Side-chain swaps in a nanobody against a cyanobacterial nucleotidyltransferase

Target, a nucleotidyltransferase from Cyanobacteriota: MSSRTWKLRVRDILIAIESIRQRTSGLTYEAFSKNETLVDSILYKYVVIGEAARQIPEEIQKLAPDVPWRLMNDIRNVIAHEYFQVRLDIVWQGIHEELPLLVEPLQHLLESEAED

Starting nanobody: QVQLQESGGGLVQAGGSLRLSCAASGRTAFINRIGWFRQAPGKEREFVATIDWLTGDTYYTDSVKGRFTISRDNAKNTVYLQMNSLKPDDTAVYYCAALYSLRDPDGPDPKYDYWGQGTQVTVSS

Predicted starting complex, target first:
């Protein structure tokens, strides 16, 4: 897989994280959880993150061991297959306590000179 | 991505009490629940108790209900199992485990993702 392809997937993750931040900025959990359209859009972004992470080769994933690659794939699987059972309180905690921690290591990965 | 460390095991006489601790470190944001399990020699590992990481809701296997209490210290990312009125049948290695999921499990004994190394509890008569 070419280095251009996996870098596009990393950028997809970063764009999705920023979109989530923008769409949830200034909200309470209660406001978030009652807005079905917003919830649906955020859950879709989680799927984008997980799917993009799944497409990044393991060799590249090893260059950023601080990123929880397996967790991201597991999140995608739950949302894609069990959508109606998703715990919104856990989704909300992820927005504020996990996704922001991914930004710096993923940006560092994009800046790397790693070859295929 | 999360490390779990049990502590607090030991030797106690029947009728006594012990308090086990499970310290969670690392990435805890997507923990659905922490469970305690135990395994006696020659037996399969069995479910003991679980606590919902965010809500604090608890569930116990019948043989420990009323004697054991599971709780969480949110400030320390630590889950406790207070074991009272201990019986020799409670002798086992006790494990804590973490379930990573954005949804609740369908049944009482889902497949947990991360496990501690265990702490020995021995109850003598």
């Amino acid at each position: 897989m070419s280095s251009r392809t996996w870098k596009l997937r990393v950028r997809d993750i970063l764009i999705a994280i920023e979109s989530i931040r923008q769409r949830t900025s200034g909200l309470t959990y209660e406001a978030f959880s009652k807005n079905e359209t917003l919830v649906d859009s955020i859950l879709y972004k989680y799927v984008v993150i997980g799917e993009a992470a799944r497409q990044i080769p393991e060799e590249i994933q090893k260059l950023a061991p601080d990123v929880p690659w397996r967790l991201m794939n597991d999140i995608r699987n739950v949302i894609a297959h069990e959508y109606f059972q998703v715990r919104l309180d856990i989704v909300w905690q992820g927005i504020h306590e996990e996704l922001p921690l991914l930004v710096e290591p993923l940006q560092h990965l994009l800046e790397s000179e790693a070859e295929d | 991505q999360v490390q779990l460390q049990e502590s607090g095991g030991g030797l106690v006489q029947a009728g006594g009490s012990l308090r086990l601790s499970c310290a969670a470190s690392g990435r805890t944001a997507f923990i659905n629940r922490i469970g305690w399990f135990r395994q006696a020699p020659g037996k399969e590992r069995e479910f003991v108790a679980t606590i919902d990481w965010l809500t604090g809701d608890t569930y116990y296997t019948d043989s420990v209900k009323g004697r054991f209490t599971i709780s969480r210290d949110n400030a320390k990312n630590t889950v406790y199992l207070q074991m009272n009125s201990l019986k020799p049948d409670d002798t086992a290695v006790y494990y804590c485990a973490a379930l990573y999921s954005l949804r609740d499990p369908d049944g009482p004994d889902p497949k947990y993702d991360y496990w501690g190394q265990g702490t020995q509890v021995t109850v003598s008569s």

The site is a mostly helical surface of the target, where nonpolar L71, I75, I79 and I90 lie among charged residues such as E82, R87 and E98. All three of the nanobody's binding loops, CDR1 to CDR3, reach it. Numbering runs sequentially along each chain and follows no antibody scheme.

Structures and outcomes alike are computed rather than measured, with binding judged by how a structure prediction model scores each interface. Each trial makes one swap in the parent sequence, meaning the best design so far, and is compared with it.

Trial 1. In CDR1, A29 rests against target E97 and E98, and its backbone hydrogen-bonds to Q93. What does A29N do?

Prediction: The variant is inferior by the score. Asparagine keeps the E97 contact and hydrogen-bonds to E98, but the bond to Q93 disappears. A small side chain may let the loop sit better.

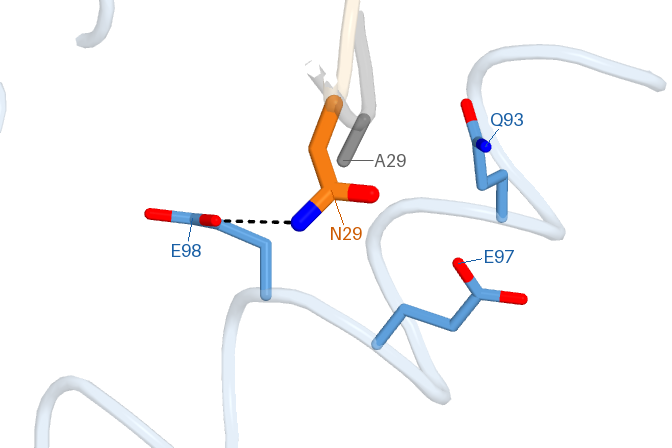
A29N beside target Q93, E97 and E98, with the old side chain gray, the new one orange and target residues blue. Only one of the repeated predictions is pictured each time, with dashes for its possible hydrogen bonds; the discussion ignores those that don't recur across predictions.

Trial 2. L102 in CDR3 nestles among target I75, I79, I90 and V91, with a backbone-to-backbone hydrogen bond to R87. How does L102Y fare?

Prediction: It is far less likely to bind, by the model, and has no dependable placement on the target. Tyrosine is probably too bulky or polar for this nonpolar cluster.

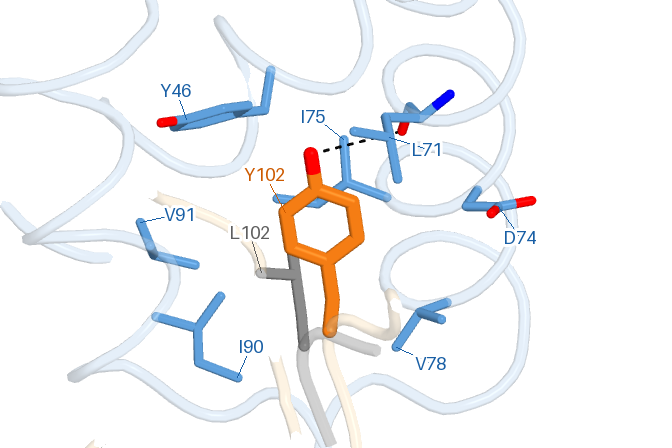
L102Y with target residues including I75, I90 and V91.

Trial 3. F30 in CDR1 contacts target Y46, L71, I75, I90, G94 and E98. What follows from F30L?

Prediction: The swap is predicted to be deleterious. Leucine retains L71, I90 and E98 but loses Y46, I75 and G94, suggesting that an aromatic ring fills this pocket better.

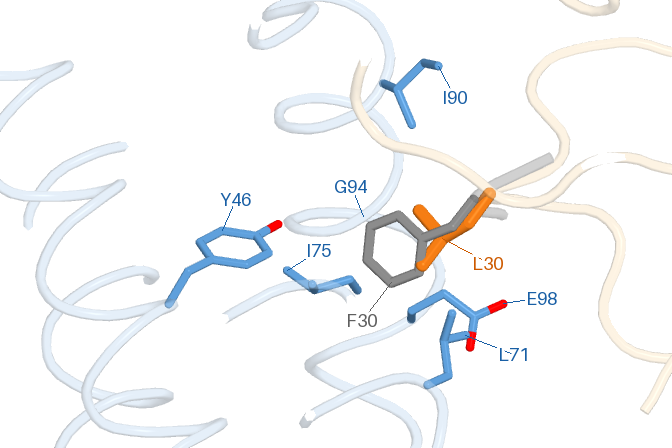
F30L among target Y46, L71, I75, I90, G94 and E98.

Trial 4. R33 in CDR1 lies near target R87, another positive charge. What is the effect of R33V?

Prediction: Binding is less likely, by the model. Valine makes no consistent contact with the target. Removing a like charge might be expected to help, so the contacts leave this result unexplained.

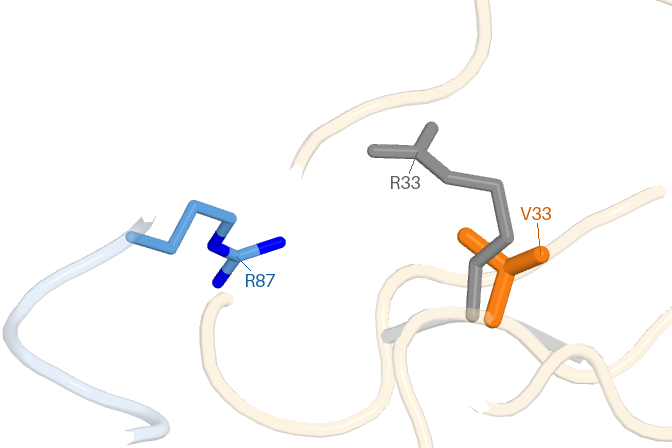
R33V near target R87.

Trial 5. D104 in CDR3 lies against target R87 and forms a salt bridge with it. How does D104S compare?

Prediction: Serine is inferior by the score. Its backbone hydrogen-bonds to that of target Q85, which apparently cannot make up for the lost charge pair.

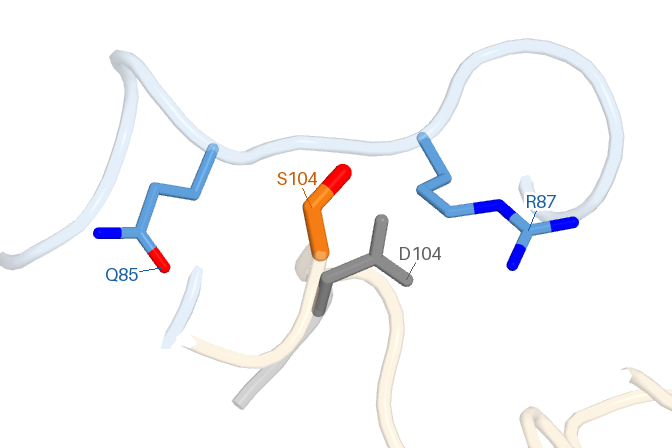
D104S with target Q85 and R87.

Trial 6. W53 in CDR2 only grazes target Q93. What happens with W53L?

Prediction: The swap is predicted to be strongly deleterious, and the complex becomes uncertain. So faint a contact does not explain this, though tryptophan may support the loop's shape.

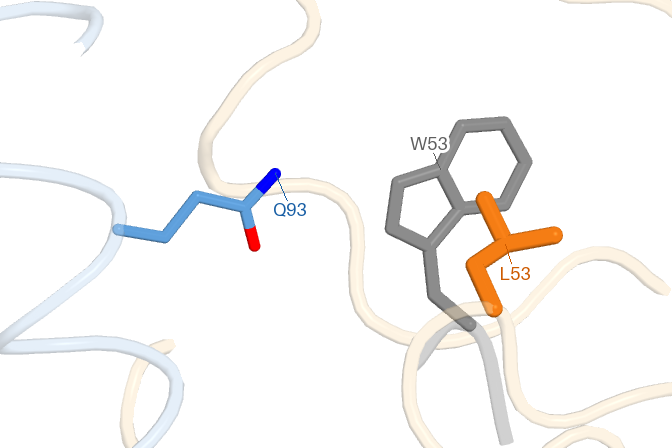
W53L near target Q93.

Trial 7. L54 in CDR2 leans on target D89 and I90. What does L54F do?

Prediction: The variant is far inferior by the score, with no reliable docking arrangement. The larger, rigid ring may not fit where leucine does.

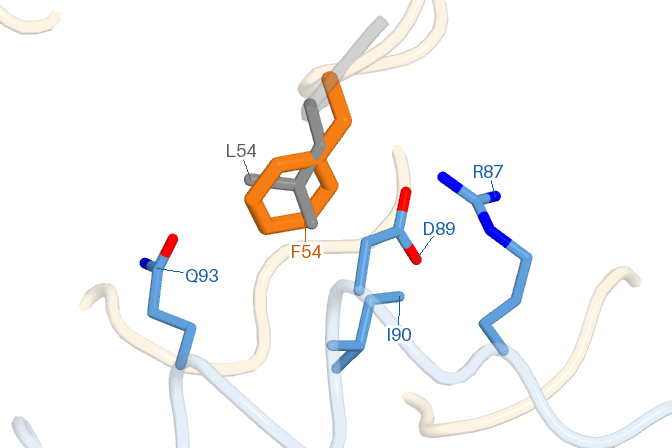
L54F with target R87, D89, I90 and Q93.

Trial 8. Y100 in CDR3 sits against target L71. How does Y100T fare?

Prediction: The swap is predicted to be roughly neutral and is not kept. Threonine has no lasting target contact, so tyrosine seems to bring little net benefit here.

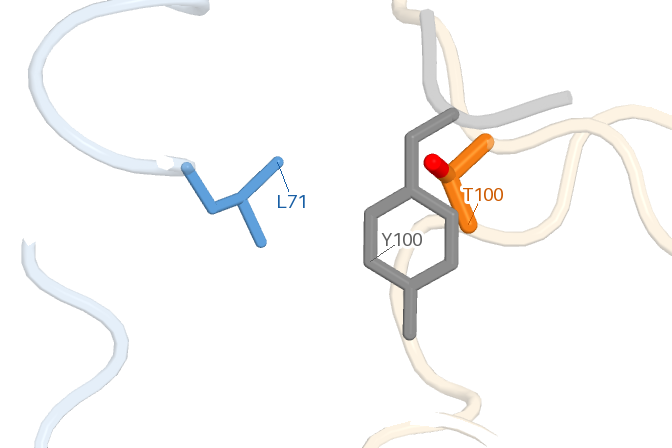
Y100T beside target L71.

Trial 9. T55 in CDR2 lightly brushes target R87 and D89. What follows from T55I?

Prediction: This variant is less likely to bind, by the model. Isoleucine brushes the same residues, so the contacts offer no clear cause. A small polar group may better suit these charged neighbours.

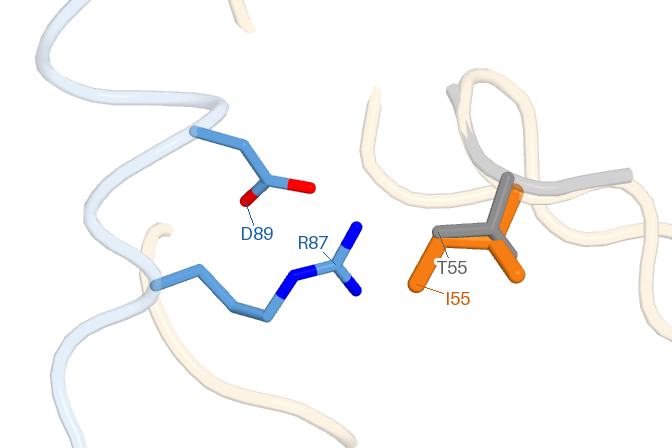
T55I near target R87 and D89.

Trial 10. Binder L102 contacts target I75, I79, I90 and V91 and bonds to the backbone of R87. What is the effect of L102E?

Prediction: Glutamate is far inferior by the score, and the nanobody cannot be placed with confidence. Burying a charge among nonpolar side chains is probably costly. Together with L102Y, this suggests a preference for a medium-sized aliphatic residue.

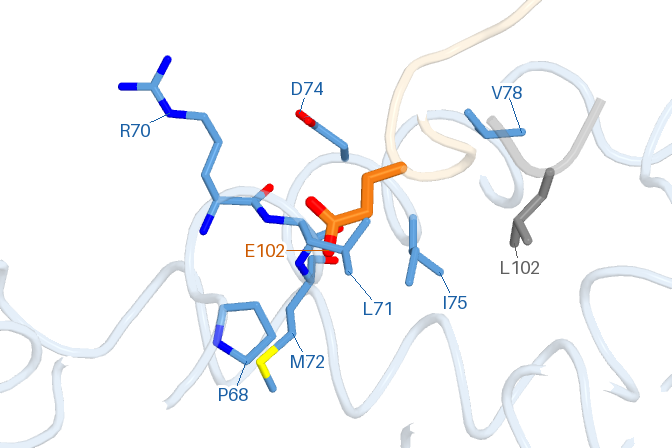
L102E overlaid on the parent pose, with target residues including L71, I75 and V78.

Trial 11. Binder Y100 touches target L71. What happens with Y100F, which removes the ring's hydroxyl?

Prediction: The variant is far superior by the score and becomes the parent sequence. Phenylalanine keeps the L71 contact. Elsewhere, binder L102 gains contact with target V86, while binder R27 stops packing against target P68 and E98. The hydroxyl may have carried a cost that cancelled the ring's benefit, which would also explain why Y100T changes little.

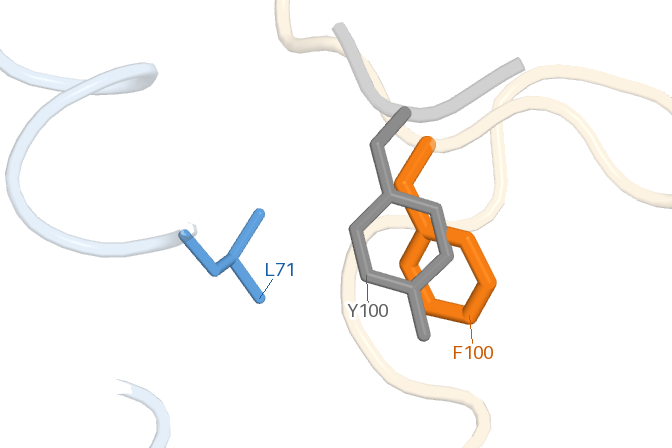
Y100F beside target L71.

Trial 12. I31 in CDR1 makes only glancing contact with target I90. How does I31V compare?

Prediction: The swap is predicted to be deleterious. Valine still skims I90, while binder L102 loses target V86 and binder R27 again lies against target E98. The effect may be indirect, through the seating of the loops.

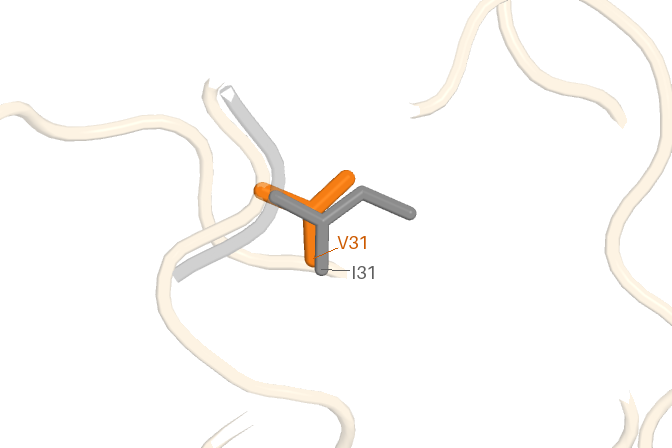
A close-up of I31V.

Trial 13. D52 in CDR2 forms a salt bridge with target R87. What does D52W do?

Prediction: Binding is much less likely, by the model, and no trustworthy pose emerges. Tryptophan removes the negative charge and adds considerable bulk, and either could be responsible.

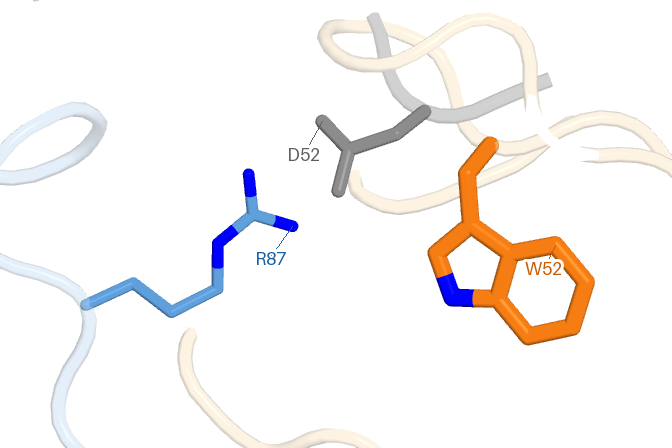
D52W near target R87.

Trial 14. Binder F100 rests on target L71. How does F100M fare?

Prediction: Methionine is far inferior by the score and holds no stable target contact. Binder L102 loses target V86, although binder Q1 and R27 regain target P68, and R27 also packs against E98. A flat, rigid ring seems to meet L71 better than a flexible nonpolar chain.

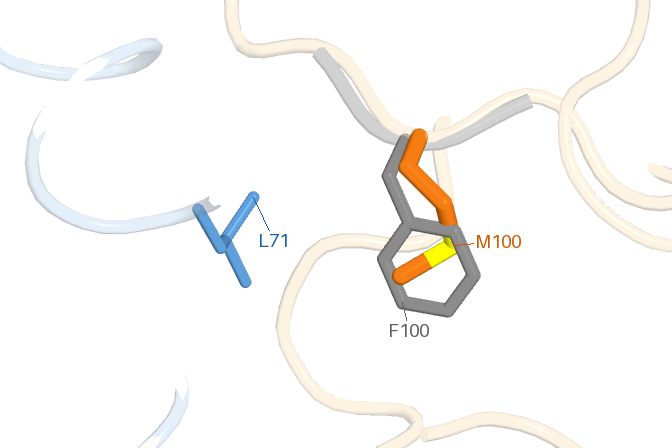
F100M beside target L71.

Trial 15. Binder L54 lies against target D89 and I90. What follows from L54I?

Prediction: The two are about equal by the score, so the parent sequence stays. Isoleucine keeps those contacts and adds target Q93, while binder R27 packs against target E98 again. Considering L54F as well, size appears to matter more here than branching.

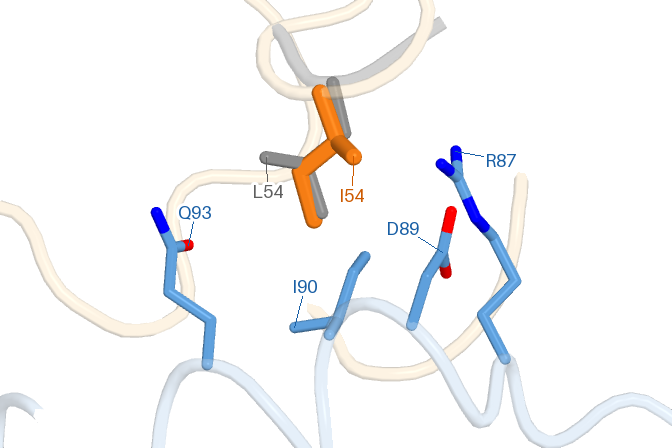
L54I with target R87, D89, I90 and Q93.

Trial 16. Binder D104 pairs its charge with target R87. What happens with D104L?

Prediction: The swap is predicted to be strongly deleterious. Leucine scarcely reaches target Q85 and R87. Binder R103 also loses its hydrogen bond to Q85, and binder L102 its contact with target V86. As with D104S, the missing salt bridge is the likely cause.

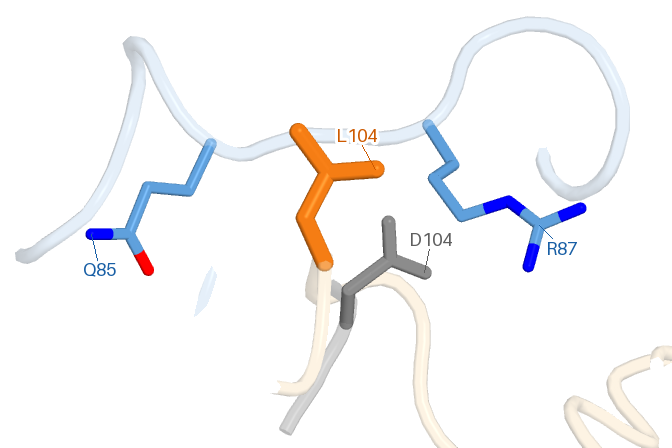
D104L with target Q85 and R87.

Trial 17. Binder F30 occupies the pocket formed by target Y46, L71, I75, I90, G94 and E98. What is the effect of F30Y?

Prediction: The variant is more likely to bind, by the model, and becomes the parent sequence. Tyrosine preserves the ring's contacts and adds a hydrogen bond to Y46. This hydroxyl probably helps because it finds a partner on the target, unlike the one removed at binder position 100.

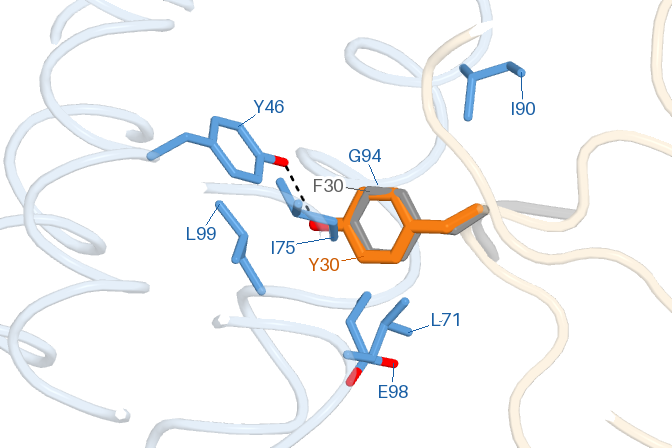
F30Y among target residues including Y46, L71, I75 and I90.

The best design overall carries Y100F and F30Y. It is far superior to the starting nanobody by the score, and its interface is predicted with confidence.

Final nanobody: QVQLQESGGGLVQAGGSLRLSCAASGRTAYINRIGWFRQAPGKEREFVATIDWLTGDTYYTDSVKGRFTISRDNAKNTVYLQMNSLKPDDTAVYYCAALFSLRDPDGPDPKYDYWGQGTQVTVSS

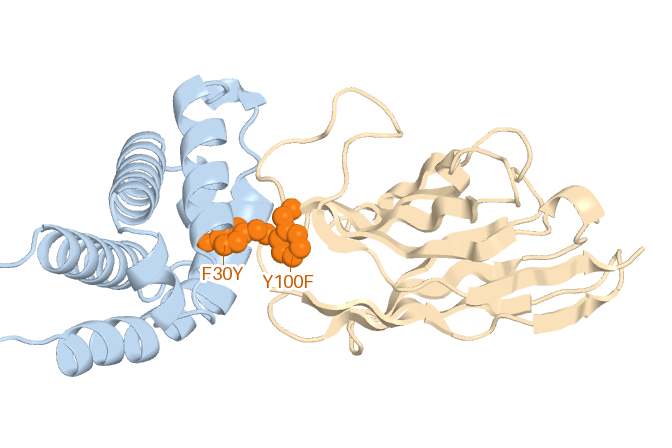
The final complex, with the target pale blue, the binder pale orange and the side chains changed by F30Y and Y100F as orange spheres.

Against this target, the predictions favor closely fitted nonpolar contacts flanked by charge pairs. Binder position 30 does best with an aromatic ring, especially a tyrosine that bonds to target Y46. Position 100 prefers phenylalanine against target L71, and position 102 prefers leucine among target I75, I79, V86, I90 and V91. Position 54 accepts leucine or isoleucine. Binder D52 and D104 are best left acidic to pair with target R87. The final model also has salt bridges from binder R27 to target E98 and binder R103 to target E82, though no swap tests them.

The predictions weigh against tyrosine or glutamate at binder position 102, phenylalanine at 54, leucine at 30, methionine at 100 and loss of either aspartate facing R87. They also favor keeping binder A29, I31, R33, T55 and especially W53, even where the modelled contact with the target looks slight or unhelpful.